# Substitutions in a nanobody against a pyridoxamine 5'-phosphate oxidase family protein

The starting design was a 113-residue nanobody (VHH), modelled against a patch of strands and neighbouring loops on a pyridoxamine 5'-phosphate oxidase family protein from Actinomycetota. All structures and outcomes here are computed predictions, plausible but unverified by experiment.

Target sequence: MSQNVPLDELETAATAYGDTAYAVINSTEGAPRVTHVRTRFVGELIEILLGRGAASAARSNPSMSLVWPATADQSMSLIADGQAEVLEEPTPETAVRVRVTGAVRHRPAP

Starting nanobody: DVQLQASGGGSVQAGGSLRLSCVASQNISSLFVIGWYRQVPGSQRERVALIWARLIVYAGSVEGRFTISRDNAKNSIYLQMNNLKPEDSAVYYCRAIDSSEYWGQGTQVTVSS

Folding the sequences together gives this model.
């Protein structure tokens, strides 16, 4: 079960979880790449740095998610789906902008 | 469009220090990523240091010896290079990312034994 989060409330909602999240990046083969990233909101965009492999994958398939897991103070996880824009040739710290297209709070399993 | 001007290179003996400067044509606080790269002839440019928001990242080979900093009022970034080694000899470039990738002209650093 999930509750919609309006995009204009996302930055405020994410602040309660801190400034890191897990990025979930689609792969061309095999399991998605999941990596822990620092996030910075700049207007309606989210800045992150991705490692070389995740950045290469995001360039090939820009659909991705950011997950802020539940904490002691936030009983639901926060999940944002969006599109990655890879701003440089991939490096171990690759600049990526994420344009969020939807967000929800997700209830933990019973 | 961002214009970058790097300076401060020179020749120094091993163990010495140099400070590189890079002046940007626009407010550096509005840029996504700013930093320093270096290139030895025949090799690709390699990242030395970058700043993103409050995060600073160094290449492992320079960690503890080099310090990147910025002065937003002067639209400048700096690279303080201490305990220089011959393998630090390279052309050093400053770089910025905003909507596109921008490079400064290089400044030569030569470290002799």
């Amino acid at each position: 079960m999930s509750q919609n989060v309006p995009l204009d409330e996302l930055e405020t909602a994410a602040t309660a979880y801190g400034d890191t999240a897990y990025a979930v990046i689609n792969s061309t083969e095999g399991a998605p790449r999941v990596t822990h990233v620092r996030t910075r909101f700049v207007g309606e965009l989210i800045e992150i740095l991705l490692g070389r492999g995740a950045a290469s994958a995001a360039r090939s398939n820009p659909s991705m998610s950011l997950v802020w897991p539940a904490t002691a103070d936030q009983s639901m996880s926060l999940i944002a789906d969006g599109q990655a824009e890879v701003l440089e040739e991939p490096t171990p710290e690759t600049a990526v902008r994420v344009r969020v297209t939807g967000a929800v709070r997700h209830r933990p399993a019973p | 469009d961002v214009q970058l001007q790097a300076s401060g290179g020179g020749s120094v003996q091993a163990g010495g220090s140099l400070r590189l400067s890079c002046v940007a044509s626009q407010n550096i606080s509005s840029l996504f990523v700013i930093g320093w790269y270096r290139q030895v002839p025949g090799s690709q440019r390699e990242r030395v240091a970058l700043i993103w928001a409050r995060l600073i990242v160094y290449a492992g080979s320079v960690e503890g010896r080099f310090t990147i900093s910025r002065d937003n009022a002067k639209n400048s970034i700096y690279l303080q290079m201490n305990n220089l080694k011959p393998e630090d000899s390279a052309v050093y470039y400053c770089r910025a990312i905003d909507s596109s990738e921008y490079w400064g002209q290089g400044t030569q650093v030569t470290v002799s034994s």

Numbering runs sequentially along each chain, with no antibody scheme applied. Target residues are always labelled as such, and the rest belong to the binder.

In CDR1, Phe32 rested against target Glu47, Leu87, Ala95 and Val96. In CDR2, Trp52 lay across target residues 38–40 and 47–49, Ala53 met target Arg40, and Arg54 sat near target Asp19 and Arg38. Val57 touched target Glu93, which also formed a salt bridge with the binder's framework Arg47.

In CDR3, Ile97 leaned on target Leu87, Glu88 and Ala95, and Asp98 made a backbone hydrogen bond to target Arg97. Arg95 paired with target Glu88, with the binder's Glu101 close by.

## p.Trp52Phe + p.Arg54Asp

This variant was a keeper, predicted to bind better than the start. Phe52 retained most of the tryptophan's footprint, giving up the contact with target Thr39 and a hydrogen bond to target Glu47. Arg54 had paired with target Asp19 while facing the like charge of target Arg38, and Asp54 reversed that arrangement. Leu31 also gained a backbone hydrogen bond to target Arg40.

An acid may suit this arginine-bearing strand better, though neither substitution was tried alone. Both entered the working design, the best so far and the basis for the next variant.

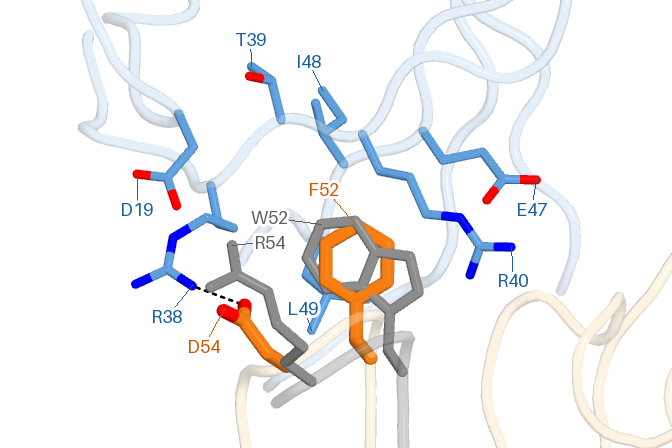
Close-up of p.Trp52Phe + p.Arg54Asp, with old side chains gray, new ones orange and target residues, including Asp19, Arg38 and Glu47, blue. Throughout, dashed lines are the polar contacts of just the one model drawn; the text counts only contacts that most of the models share.

## p.Phe32His + p.Asp54Gln + p.Asp98Glu

Under these substitutions, predicted affinity fell sharply, and they were dropped. Phe32 had nestled among target Glu47, Ile48, Leu87 and residues 95–97, while Asp54 and Asp98 paired with target Arg38 and Arg97, respectively. The variant could not be placed reliably, so its contacts were unknown. A polar histidine in a largely hydrophobic site was one plausible cause.

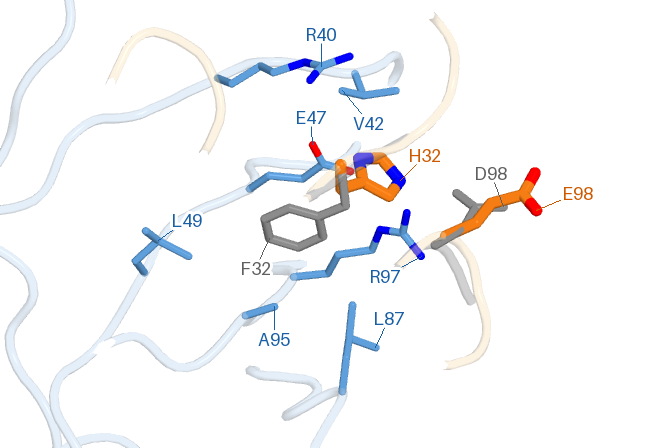
The p.Phe32His and p.Asp98Glu substitutions laid onto the earlier pose, near target Glu47, Leu87 and Arg97.

## p.Phe32Trp + p.Asp54Trp

The computed verdict on this pair was strongly detrimental, and the working design stayed. No trustworthy binding geometry emerged. An indole may have been too large for the space Phe32 filled, and tryptophan at 54 could not replace the salt bridge to target Arg38.

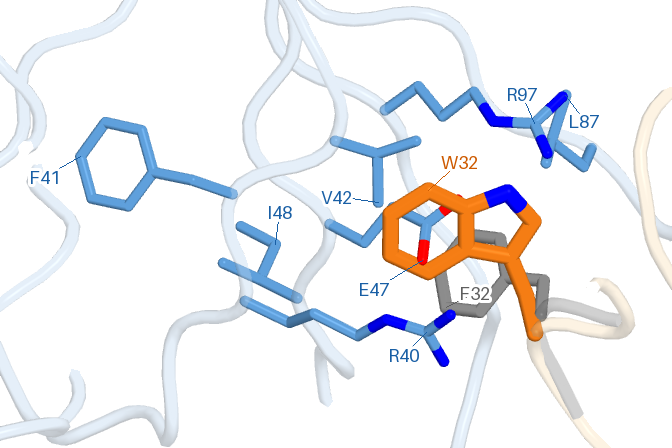
The p.Phe32Trp substitution superimposed on the earlier pose, among target Arg40, Glu47, Leu87 and Arg97.

## p.Ser30Gly + p.Phe32Leu

For this variant, expected binding was far weaker than the working design's, so it was discarded. Its placement on the target was uncertain. Ser30 had only grazed target Arg40, which put more suspicion on position 32, where leucine kept the hydrophobicity but lost the flat ring. Glycine could also have loosened CDR1.

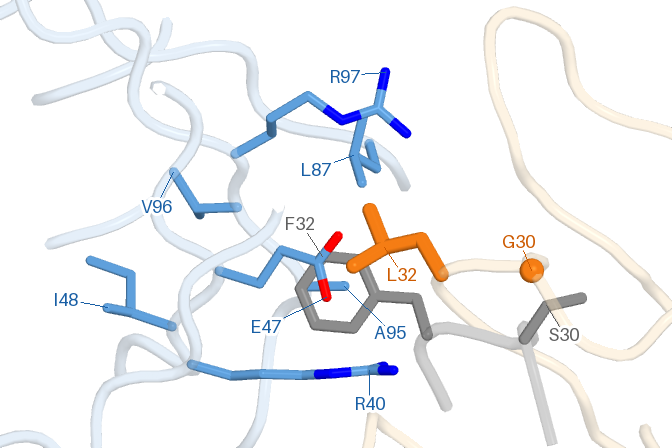
Close-up of p.Ser30Gly + p.Phe32Leu with target Arg40, Glu47, Leu87 and Ala95.

## p.Phe32Tyr + p.Ser99Asp

This pair greatly weakened modelled binding and was not kept. Ser99 had lightly touched target Arg97, so an acid there looked chemically reasonable, yet the variant had no dependable pose. Tyrosine's extra hydroxyl may have lacked room or a partner in the Phe32 site, although Asp99 could not be cleared of blame.

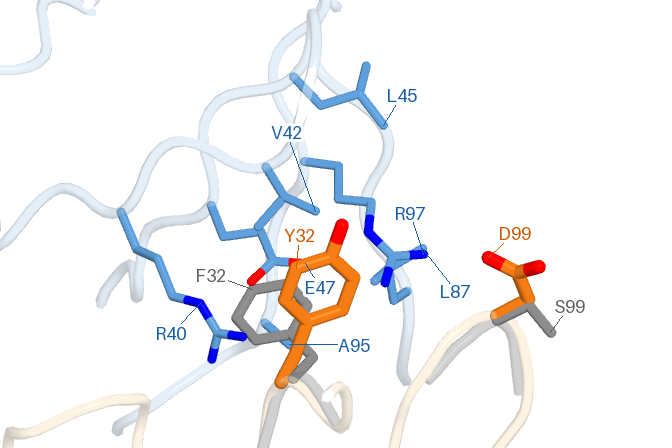
The p.Phe32Tyr + p.Ser99Asp variant laid onto the earlier pose, beside target Glu47, Leu87 and Arg97.

## p.Phe52Leu + p.Ala53Phe + p.Val57Ile

This variant was one to drop, predicted to bind far worse. Phe52 had covered target Arg38, Arg40 and residues 47–49, with Ala53 against target Arg40 and Val57 against target Glu93. There was no reliable new complex to inspect. Losing the ring at 52 or crowding position 53 seemed likelier causes than the conservative change at 57.

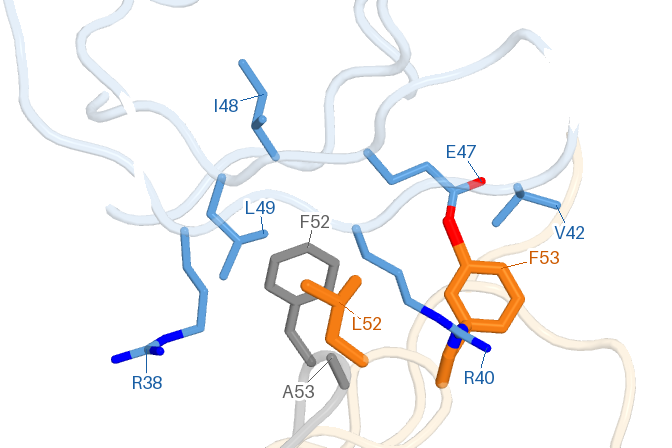
Close-up of p.Phe52Leu and p.Ala53Phe with target Arg38, Arg40, Glu47 and Leu49.

## p.Glu101Val

Under p.Glu101Val, predicted affinity went up. Glu101 in CDR3 had held a negative charge near target Glu88, whereas valine only brushed target Leu87 and Glu88. With so little new contact, the benefit probably came from removing repulsion beside the salt bridge made by Arg95. Val101 joined the working design.

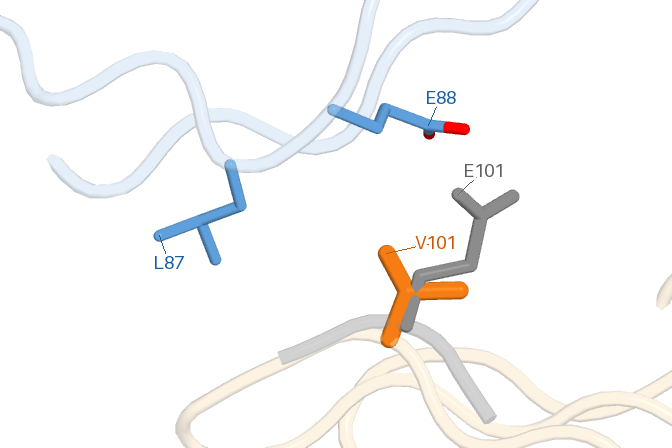
Close-up of p.Glu101Val beside target Leu87 and Glu88.

## p.Leu55Asp + p.Ile97Val

The prediction for this pair came back detrimental, and it was set aside. Leu55 had skimmed target Arg38 and Leu49. Asp55 pressed against that arginine and formed a salt bridge, but Asp54 lost its own, so the charge pair merely moved. The shorter Val97 kept target Leu87 and Ala95 while losing target Glu88. Added packing by Phe32 and Arg47 did not rescue the variant, and the two substitutions' effects could not be separated.

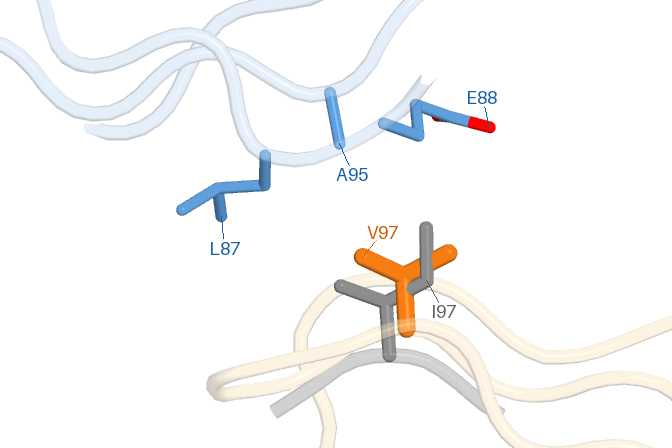
Close-up of p.Ile97Val with target Leu87, Glu88 and Ala95.

## p.Leu31Ile + p.Asp54Leu + p.Asp98Ile

Binding was expected to be weaker than the working design's, so none of these was retained. Position 31 lost its backbone hydrogen bond to target Arg40, and Leu54 made no lasting contact. Ile98 preserved the backbone hydrogen bond to target Arg97 but not the salt bridge. Weakening the polar links to three target arginines at once plausibly explained the decline.

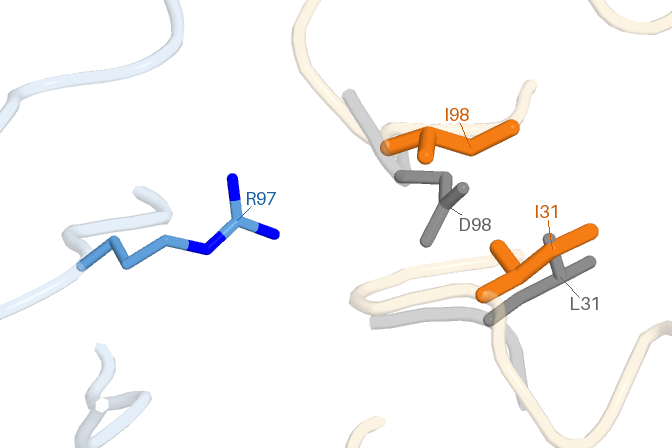
Close-up of p.Leu31Ile and p.Asp98Ile, with target Arg97.

## p.Asp54Phe + p.Arg95Phe + p.Ser99Glu

These substitutions severely weakened predicted binding and were rejected. Neither phenylalanine found a steady partner, and the old residues' salt bridges to target Arg38 and Glu88 disappeared. Glu99 only grazed target Leu87 and Arg97. The binder's Arg47 switched from target Glu93 to target Glu88, which Val101 also contacted more closely. The likely problem was trading charge pairs for rings with nothing to rest on.

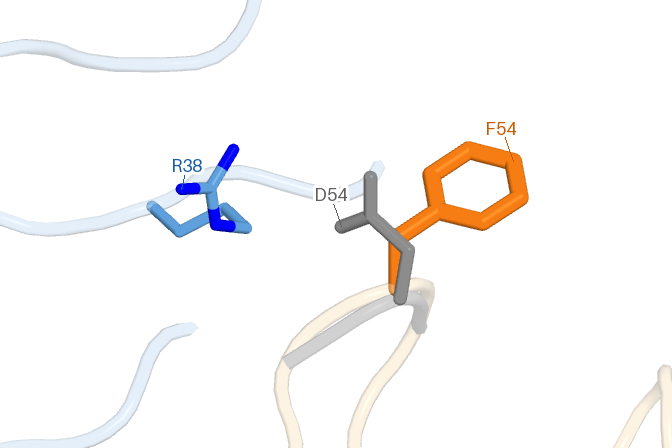
Close-up of p.Asp54Phe near target Arg38.

## p.Leu50Asp + p.Ala53Glu

This variant was a drop, with much poorer modelled binding and no credible pose. Leu50 had made light contact with target Leu49 and Glu93, and Ala53 with target Arg40. Asp50 may have put a charge between a hydrophobic side chain and another acid, or disturbed the nanobody itself. The part played by Glu53 remained unclear.

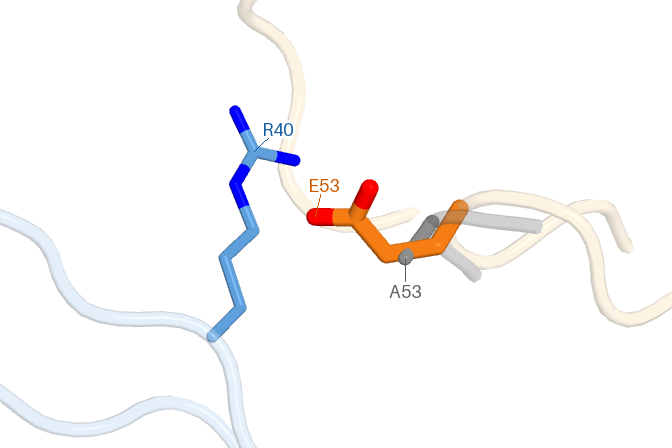
Close-up of p.Ala53Glu beside target Arg40.

## p.Leu55Lys

Under p.Leu55Lys, computed affinity went down, so leucine stayed. Where leucine had skimmed target Arg38, lysine lay against it and brought two positive charges together. Asp54 lost its bridge to that arginine, and Val57 lost contact with target Glu93. Repulsion was the simplest reading.

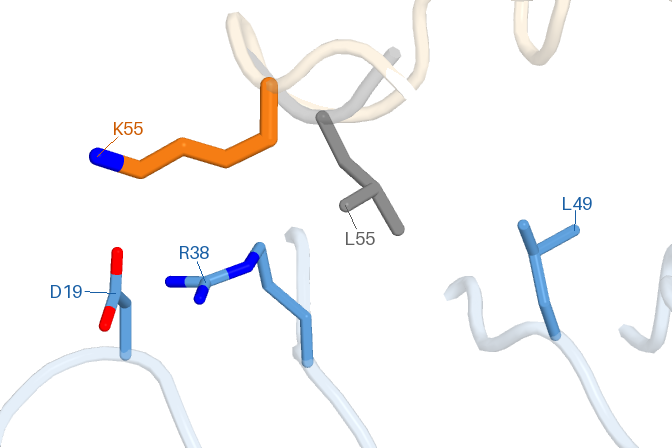
Close-up of p.Leu55Lys with target Asp19, Arg38 and Leu49.

## p.Val33Thr

The predicted effect of p.Val33Thr was inconsequential, and it was not adopted. Valine had lightly touched target Leu49 and Ala95, and the similarly shaped threonine reached only the former, consistent with a peripheral position. Asp98 lost its salt bridge to target Arg97 without evident cost.

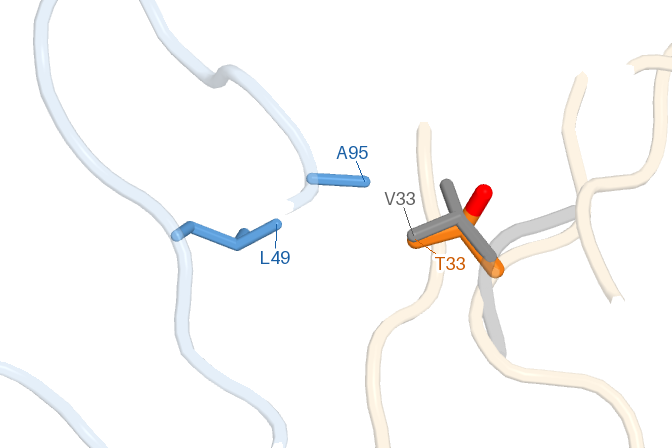
Close-up of p.Val33Thr near target Leu49 and Ala95.

## p.Ile28Val + p.Leu55Tyr

For this pair, expected binding was on par with the working design's, which stayed unchanged. Position 28 had no stable target contact before or after. Tyr55 lay more fully against target Arg38 than leucine had, and Phe32 gained contact with target Ile48, but Asp54 lost its salt bridge. The extra packing may have offset that loss.

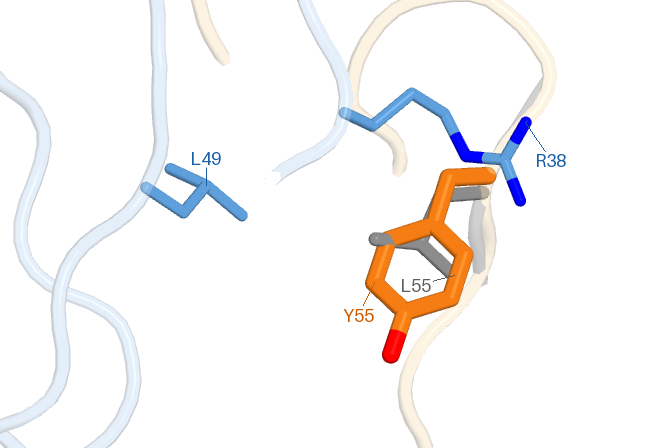
Close-up of p.Leu55Tyr with target Arg38 and Leu49.

## p.Ser29Gly

This substitution had no appreciable effect on predicted binding and was left out. Serine and glycine both made a backbone hydrogen bond to target Arg40, suggesting that the side chain was dispensable.

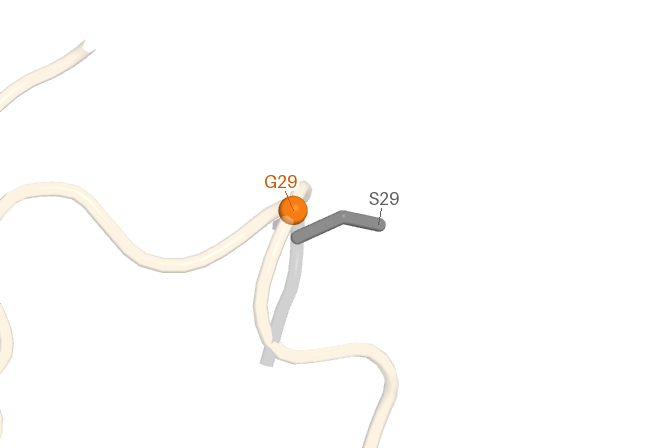
Close-up of p.Ser29Gly, with no target residue near enough to be drawn.

## p.Phe32Leu + p.Phe52Ile

This variant was a discard, predicted to bind far worse. The two phenylalanines had made the broadest contacts in the interface, both touching target Glu47. With branched aliphatic residues in their place, no convincing complex formed in the model. As with the earlier leucines at these positions, hydrophobicity alone seemed a poor replacement for a flat ring.

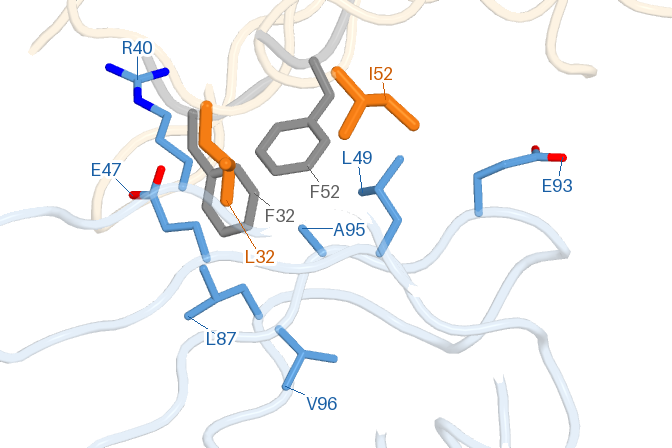
The p.Phe32Leu + p.Phe52Ile variant overlaid on the earlier pose, with target Arg40, Glu47, Leu49 and Leu87.

## p.Val57Ile + p.Ile97Val + p.Ser99Asn

Under these substitutions, predicted affinity rose, and all three were kept. Asn99 hydrogen-bonded to target Arg97, which serine had scarcely reached, and Ile57 maintained the contact with target Glu93. Val97 again gave up target Glu88, but this time Val101 settled against it. Ser29 lost its backbone hydrogen bond to target Arg40.

The new Asn99 bond was an attractive explanation, though no variant isolated it. Ile57 and Val97 had both appeared in losing combinations, a reminder that a poor variant does not condemn every substitution in it.

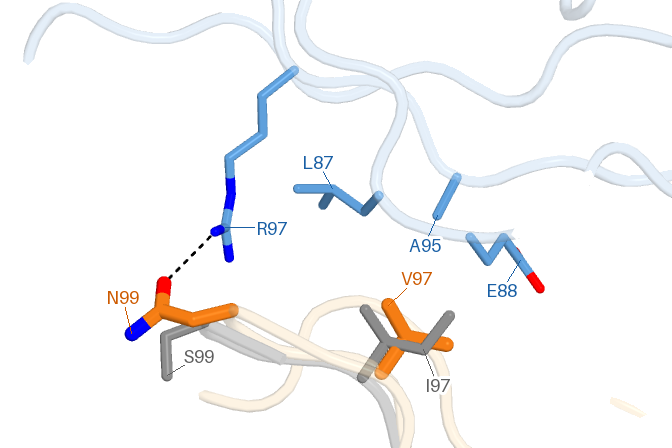
Close-up of p.Ile97Val and p.Ser99Asn with target Leu87, Glu88, Ala95 and Arg97.

## The final design and what the predictions favor

The best design carried p.Trp52Phe + p.Arg54Asp + p.Val57Ile + p.Ile97Val + p.Ser99Asn + p.Glu101Val. It was predicted to bind far better than the start, with a confidently modelled interface.

Final nanobody: DVQLQASGGGSVQAGGSLRLSCVASQNISSLFVIGWYRQVPGSQRERVALIFADLIIYAGSVEGRFTISRDNAKNSIYLQMNNLKPEDSAVYYCRAVDNSVYWGQGTQVTVSS

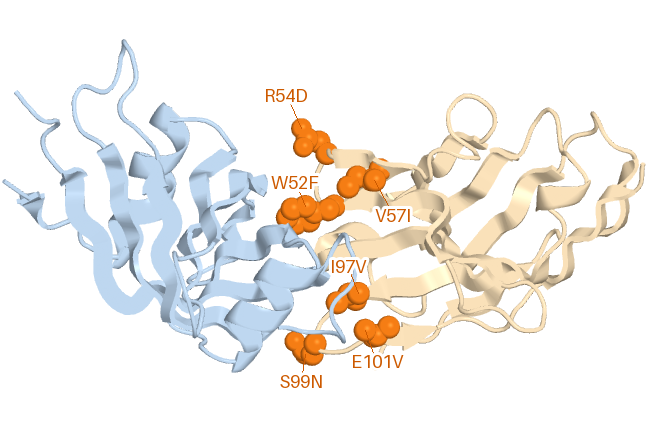
The whole final complex, with the target pale blue, the binder pale orange and side chains that differ from the start as orange spheres.

The predictions favor two phenylalanines at the core: Phe32 against target Glu47, Leu87 and residues 95–97, and Phe52 across target Arg38, Arg40 and residues 47–49. Every variant that replaced either phenylalanine fared far worse, although each carried more than one substitution, and the original tryptophan also fitted at 52.

Around that core they favor complementary charges, with Asp54 and Asp98 facing target Arg38 and Arg97, and the binder's Arg47 and Arg95 facing target Glu93 and Glu88. Aliphatic residues at 50, 57 and 97 and a neutral hydrogen-bonding residue at 99 completed the surface. Positions 28, 29 and 33 tolerated small changes.

The predictions argue against removing several salt bridges together, adding acids at 50 and 53 together, or placing like charges side by side. Single substitutions supported that last point most directly: position 101 did better uncharged beside target Glu88, and position 55 did better without a positive charge beside target Arg38.